User: What chemical problem does this site on the NIPSNAP domain-containing protein from Dehalococcoidia bacterium pose for a nanobody?

Reply: It spans helices, strands and loops, with hydrophobic side chains lying among charged ones. A binder has to cover the greasy parts without stranding the charges away from water. All structures and outcomes here are computed estimates, and none has been tested by experiment.

User: Here are the sequences, numbered sequentially along each chain rather than by an antibody scheme.

Target: MECRAPWNWQIVRRCGWLRMILMRTGEQSLKLKELKIKEKTMVAQIRTYTINKGMMDSWLELFDKEIRPVHEGLGIPIVSTYVSADGADFVWIRTFATAEEIPDKEAAYFASDGRKALGSKPTDHIAKMDVRLVEEVLQTAE

Starting nanobody: QVQLVESGGGLVQPGRSLRLSCAASGYKFDIFAFAWYRQAPGKQRELVASIFILDYTKYADSVKGRFTISRDNGKNTVYLQMNSLKPEDTAVYYCNVPGEDYWGQGTQVTVSS

A model of the two together, with the target as the first chain:
């Protein structure tokens, strides 16, 4: 199997990761892209929801009693939940075994009976969403 | 008060392209997940394409490589670019916000000589 980059970048591939090698041809274009064949690296979504004024208590109840169980039933761990110091944002982190499983897990979540039963309740609480994908580093195994 | 309005359908010859649009209104924030479904006469509605947060996408096998789902950040609008259309793509196309049971009237796509 061979991985290729468009443009002047080439990917030197094989089973494992390789440092991207940038190479130029002709008009000083670099060709080789380091291709990292993804070892299974856990990733997380850091999700920050600004909650509509006056709705944080209702949101926390909805999340804990209805949203979390749906995630648990689908094998999507929720690692932690926080409320910002100003009381306006709910921050929560859910994890995936690899980034590659995210589309399938998200599709399963939105197709699940548990999520469908919620209807618009989650969106009724939310003024804004921000989501950031991060990779696990510096594990604290104890 | 949520409304989903599909548009862009029409009659086209095989091999041509169409671009469908769907506007979602009645939401107070940016929607990050959309899906397109289609329903041919006498058949059940089937999932065609989904787009999720961070623009992760999934496609039905029958449309992979021909259809592209995309969205306009900040406008709660989702698109379906349909290239290389075939007669079997003939259907009413619906957009949907995954997890919610709102459906519009859809937009008809007919691929015929």

Each trial is compared with the reference, the best design so far. What does A33P do? The binder's Ala33, in CDR1, packs against the target's helical Phe110.

Reply: It comes out far ahead in the prediction and becomes the reference. Pro33 keeps that contact while the loop rearranges: the binder's Ile31 gains the target's Ile126 and Met129, and its Phe29 and Phe32 lose some packing. Proline may both shape the loop and offer the aromatic ring more surface.

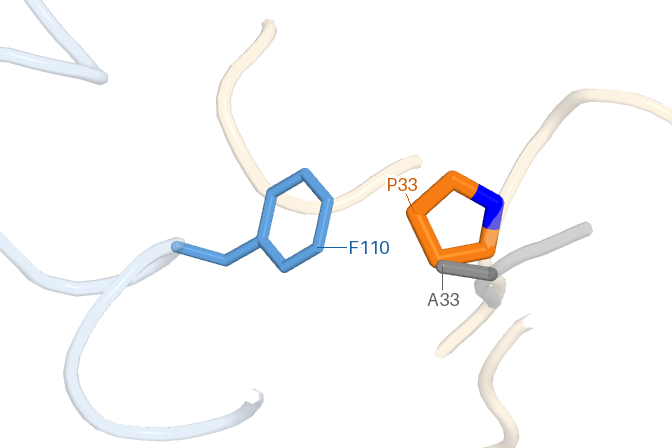
A33P beside the target's Phe110, with the old side chain gray, the new one orange and target residues blue. Dashes in these pictures mark polar contacts in a single prediction; the text follows the consensus of the predictions, so the two can differ.

User: What about Y56N/P98I? Tyr56 in CDR2 rests on the target's Ile102 and Pro103, and Pro98 in CDR3 on its Phe110.

Reply: The pair falls far behind in the prediction, with no reliable binding pose. Asparagine gives up hydrophobic surface and isoleucine frees the backbone, so either could be responsible.

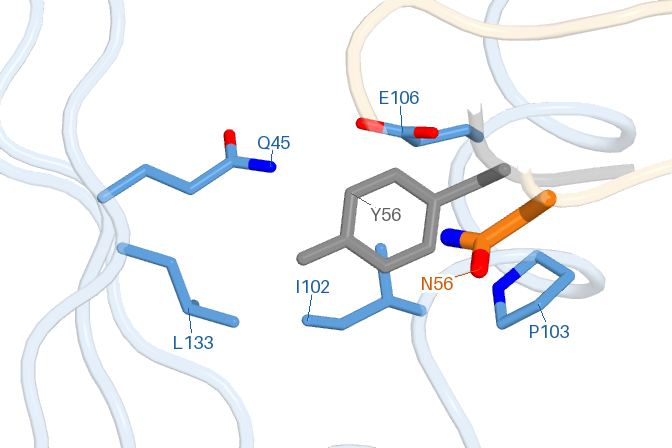
Y56N with the target's Ile102, Pro103 and Glu106.

User: And T57W/K58L, in CDR2? Thr57 grazes the target's Pro103, while Lys58 packs against its Pro103 and Ala107 and forms a salt bridge with its Asp104.

Reply: This comes out far behind in the prediction, and its placement is uncertain. Losing the charge or adding the bulk might explain it.

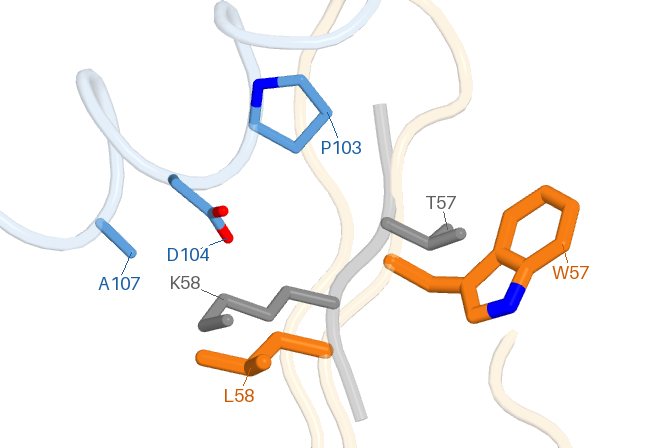
T57W/K58L near the target's Pro103, Asp104 and Ala107.

User: What does K58L do alone, replacing that same salt-bridging lysine?

Reply: The prediction puts it far behind, without a settled pose, so this mutation suffices for a large loss. Leucine can presumably mimic lysine's hydrocarbon stem, but cannot pair with the target's Asp104.

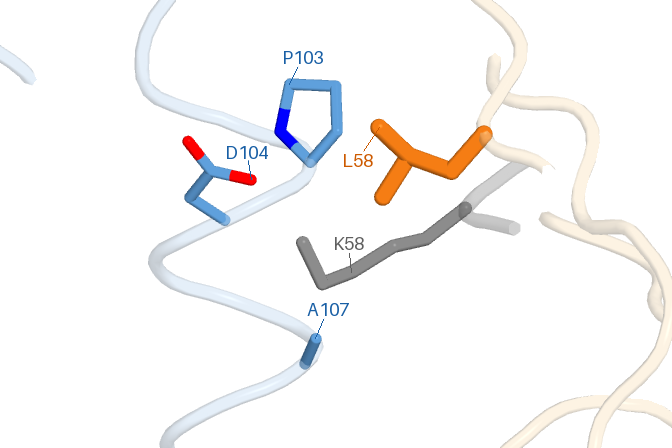
K58L with the target's Pro103, Asp104 and Ala107.

User: How does Y56W/T57L fare? Both original residues touch the target's Pro103, the threonine only lightly, and the tyrosine also covers its Ile102.

Reply: It lands far behind in the prediction, and no dependable complex emerges. Enlarging adjacent side chains may crowd CDR2, though their effects cannot be separated.

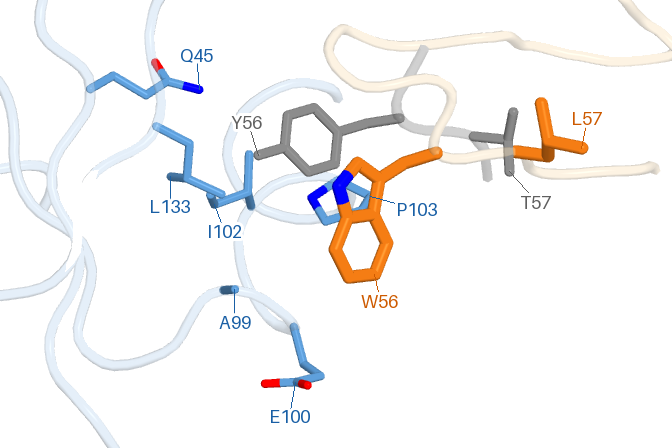
Y56W/T57L near the target's Ile102, Pro103 and Leu133.

User: Consider I31F/P98Q. The binder's Ile31 lies against the target's Thr123, Ile126 and Met129, and its Pro98 against Phe110.

Reply: The result is far behind in the prediction. Phe31 trades the target's Thr123 for Lys128, and Gln98 touches its Ala107 instead of Phe110. The binder's Phe52 shifts from Phe110 toward Pro103, and its Ile53 leaves the target's Met129 and Val131. Either mutation may be pulling the binder off its hydrophobic footing.

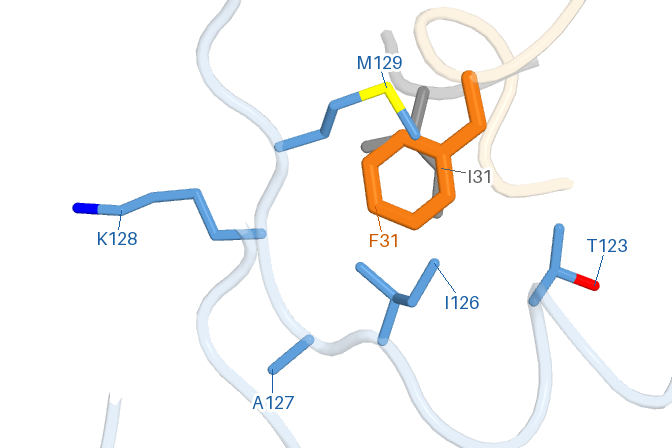
I31F with the target's Thr123, Ile126, Lys128 and Met129.

User: What of T57G/G99K? Thr57 brushes the target's Pro103, and Gly99 in CDR3 skims its Phe110, Arg115, Lys116 and Gly119.

Reply: They come out far behind in the prediction, with no trustworthy pose. Glycine could loosen CDR2, or lysine could fit poorly in CDR3.

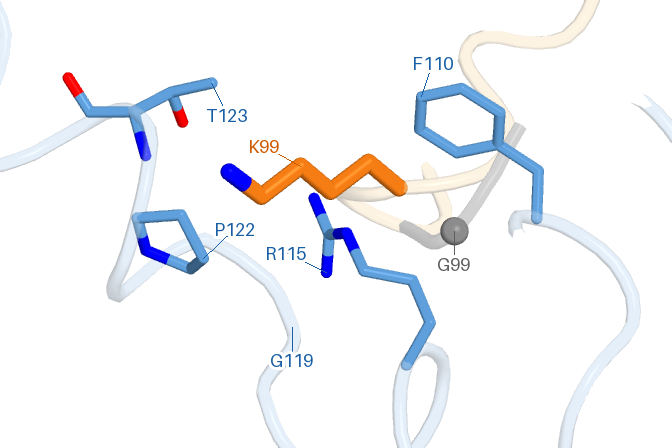
G99K, laid onto the reference's pose, near the target's Phe110, Arg115 and Gly119.

User: And F52D? This CDR2 phenylalanine packs against Glu106, Ala107 and Phe110 on a target helix.

Reply: Aspartate leaves the design far behind in the prediction, and its position unresolved. It removes a broad nonpolar surface and probably brings a negative charge close to the target's Glu106.

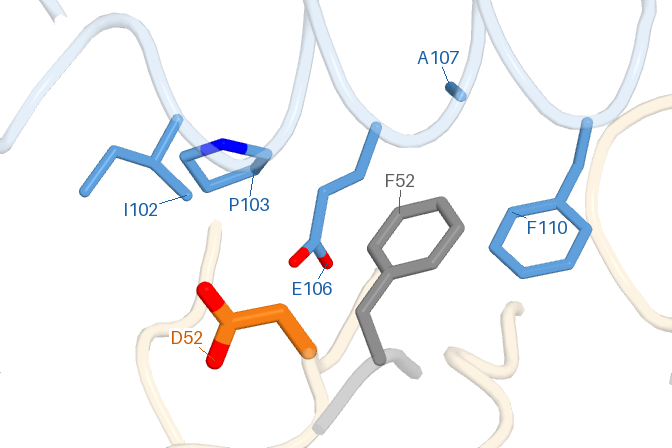
F52D with the target's Glu106, Ala107 and Phe110.

User: What happens with G99K alone, where glycine lightly touches the target around Arg115 and Lys116?

Reply: It too is far behind in the prediction, with no reliable pose. Light contact need not mean spare room: a long, positive side chain likely meets both crowding and repulsion here.

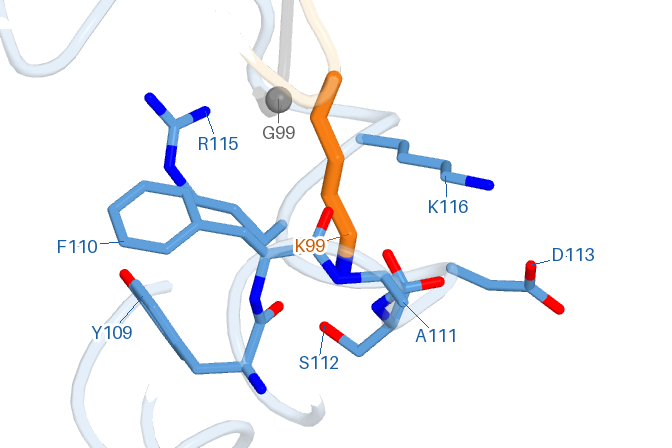
G99K, laid onto the reference's pose, beside the target's Phe110, Arg115 and Lys116.

User: How about P33R/P98W? Both binder prolines rest on the target's Phe110.

Reply: In the prediction this drops far behind, and the binder finds no clear placement. Much larger side chains may not fit around the ring, and both loops lose a backbone constraint.

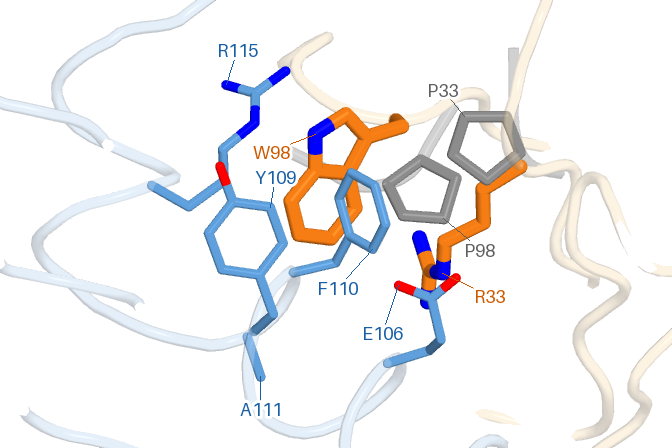
P33R/P98W, laid onto the reference's pose, around the target's Glu106, Phe110 and Arg115.

User: What about Y56S/G99P? Tyr56 covers the target's Ile102 and Pro103, while Gly99 just reaches the region from its Phe110 to Gly119.

Reply: The variant comes out far behind in the prediction. Ser56 hydrogen-bonds to the target's Glu106, and Pro99 packs against its Phe110, Arg115 and Lys116, but the binder's Pro98 loses Phe110. The new contacts apparently fail to repay the lost hydrophobic packing.

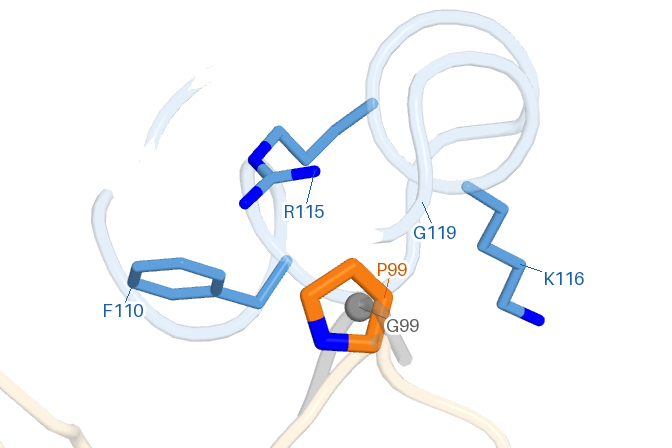
G99P with the target's Phe110, Arg115, Lys116 and Gly119.

User: And D30E/Y56L? Asp30 in CDR1 has no stable contact, and Tyr56 sits on the target's Ile102 and Pro103.

Reply: This comes out ahead in the prediction, and both mutations enter the reference. Glu30 also makes no lasting contact, while Leu56 keeps only the target's Ile102. A medium hydrophobic side chain may suit position 56, which would fit the losses in variants carrying asparagine, serine or tryptophan there. None of those mutations is isolated, however, so the credit remains open.

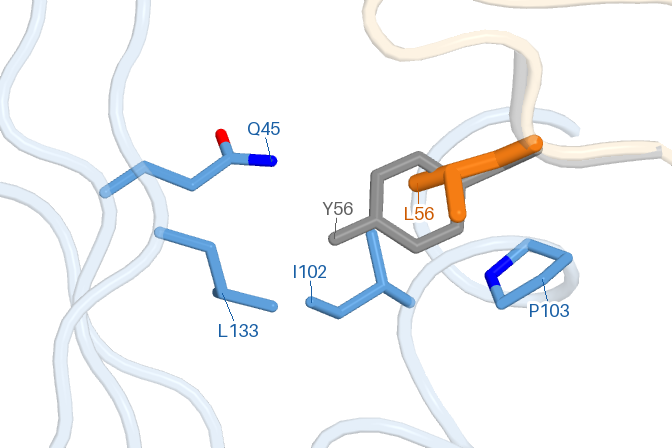
Y56L with the target's Ile102, Pro103 and Leu133.

User: What does E100Q do? Glu100 in CDR3 forms a salt bridge with the target's Arg115, packs against its Gly119, Ser120 and Thr123, and hydrogen-bonds to that threonine.

Reply: Glutamine comes out far behind in the prediction, with no convincing pose. Its shape is nearly the same, which suggests that the negative charge matters.

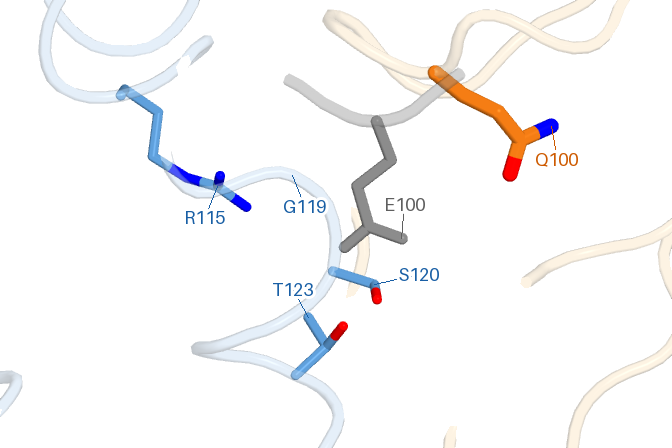
E100Q, laid onto the reference's pose, near the target's Arg115, Ser120 and Thr123.

User: And Y102R? The binder's Tyr102, at the end of CDR3, only grazes the target's Ser120.

Reply: The prediction places it far behind. Arg102 gains a salt bridge with the target's Asp124, but the binder's Lys28 loses its hydrogen bonds to the target backbone at Thr123 and Ile126, and its Ile31 slips off Thr123. The new pairing seems to come at the expense of CDR1's hold.

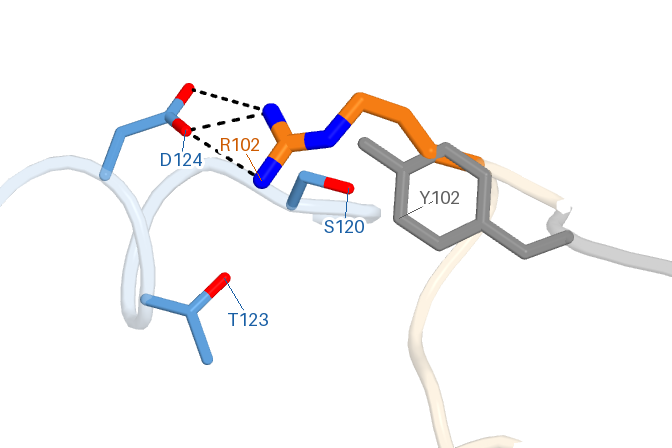
Y102R with the target's Ser120, Thr123 and Asp124.

User: How does P98W fare alone, replacing a proline that packs against the target's Phe110?

Reply: It ends up far behind in the prediction, with no secure pose. Variants with isoleucine or glutamine here also trail, though with other mutations present, so proline's compact, constrained ring may be what fits.

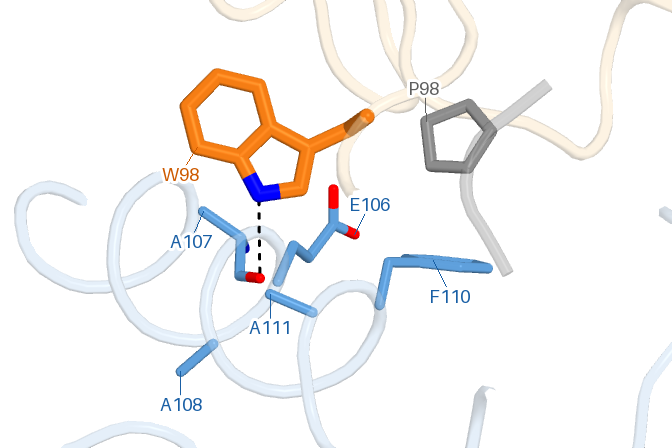
P98W near the target's Glu106, Ala107 and Phe110.

User: What about F32L/I53A? Phe32 in CDR1 now touches the target's Thr123, and Ile53 in CDR2 lies on its strand residues Met129 and Val131.

Reply: The pair comes out ahead in the prediction and joins the reference. Leu32 keeps Thr123, Ala53 keeps only Val131, and the binder's Lys28 stops packing against the target's Ala127. The contacts do not explain the gain. Smaller side chains may let the loops settle, but neither mutation can be credited alone.

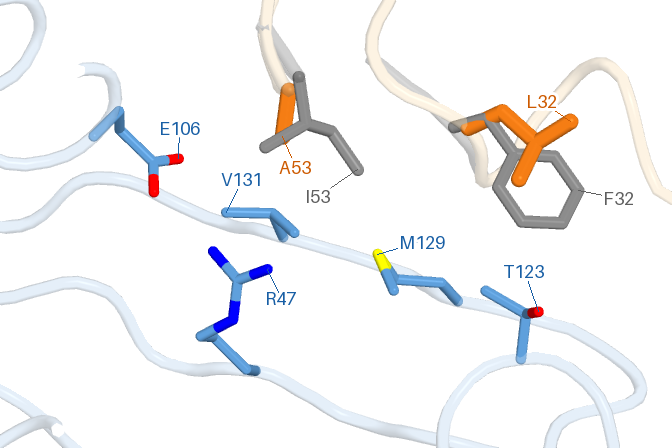
F32L/I53A with the target's Thr123, Met129 and Val131.

User: And F52D/T57V? Phe52 still covers the target's Glu106, Ala107 and Phe110, and Thr57 skims its Pro103.

Reply: This falls far behind in the prediction, without a well-defined pose. F52D alone does the same on an earlier reference, so it is the likely cause.

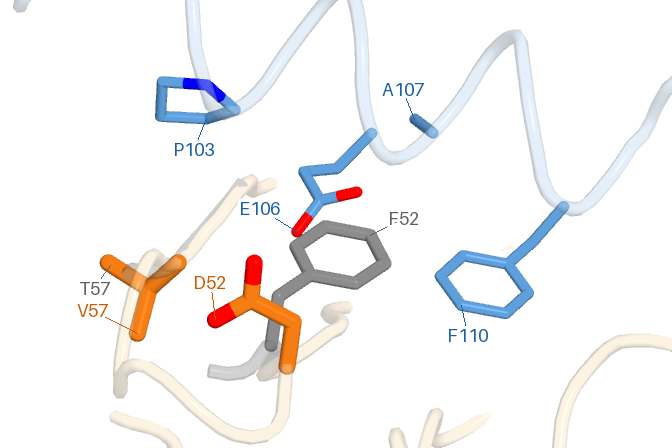
F52D/T57V, laid onto the reference's pose, near the target's Pro103, Glu106 and Phe110.

User: What does K28W do? Lys28 in CDR1 hydrogen-bonds to the target backbone at Thr123 and Ile126, and packs against Thr123.

Reply: Tryptophan comes out far behind in the prediction and makes no persistent contact. The binder's Ile31 leaves the target's Thr123 and Ile126 and gains Val131, while its Leu32 also loses Thr123. Lysine's slender, hydrogen-bonding side chain probably tethers this loop.

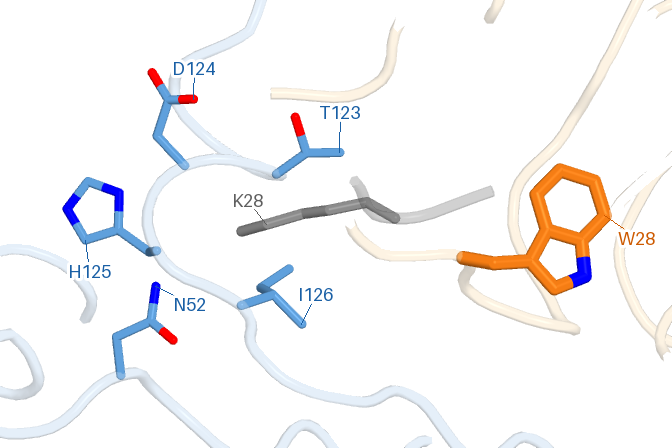
K28W beside the target's Thr123, Asp124 and Ile126.

User: Which design is best overall?

Reply: The one carrying D30E/F32L/A33P/I53A/Y56L. It comes out far ahead of the start in the prediction, with a confidently modelled interface.

Final nanobody: QVQLVESGGGLVQPGRSLRLSCAASGYKFEILPFAWYRQAPGKQRELVASIFALDLTKYADSVKGRFTISRDNGKNTVYLQMNSLKPEDTAVYYCNVPGEDYWGQGTQVTVSS

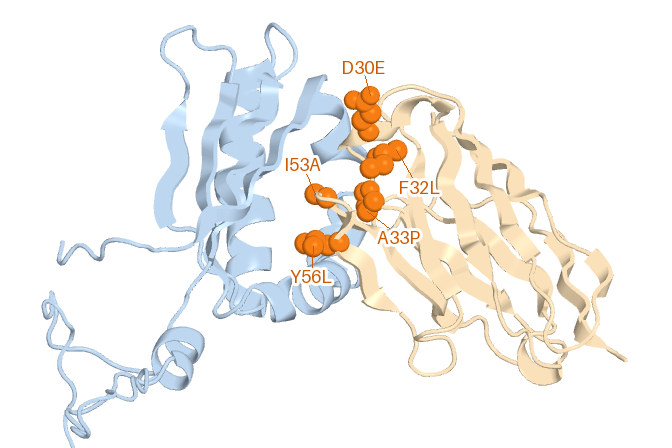
The final complex, with the target pale blue, the binder pale orange and side chains that differ from the start as orange spheres.

User: What does this target want from a binder?

Reply: The predictions favor close hydrophobic packing around the target's Phe110, supplied by the binder's Pro33, Phe52 and Pro98. They favor charged partners around it: the binder's Lys58 for the target's Asp104, Glu100 for its Arg115, and Lys28 for its backbone at Thr123 and Ile126.

Small or medium aliphatic side chains appear to suit the rest, though that evidence comes from combined mutations. The binder's Ile31 and Leu32 meet the target's Thr123, with Ile31 extending to Met129, its Ala53 and Leu54 meet the strand around Val131, and its Leu56 meets Ile102.

The predictions argue against removing those charges, putting an acid at binder position 52, adding bulk at 98, or replacing Gly99 with lysine. They also discourage a new salt bridge that costs CDR1 its existing contacts.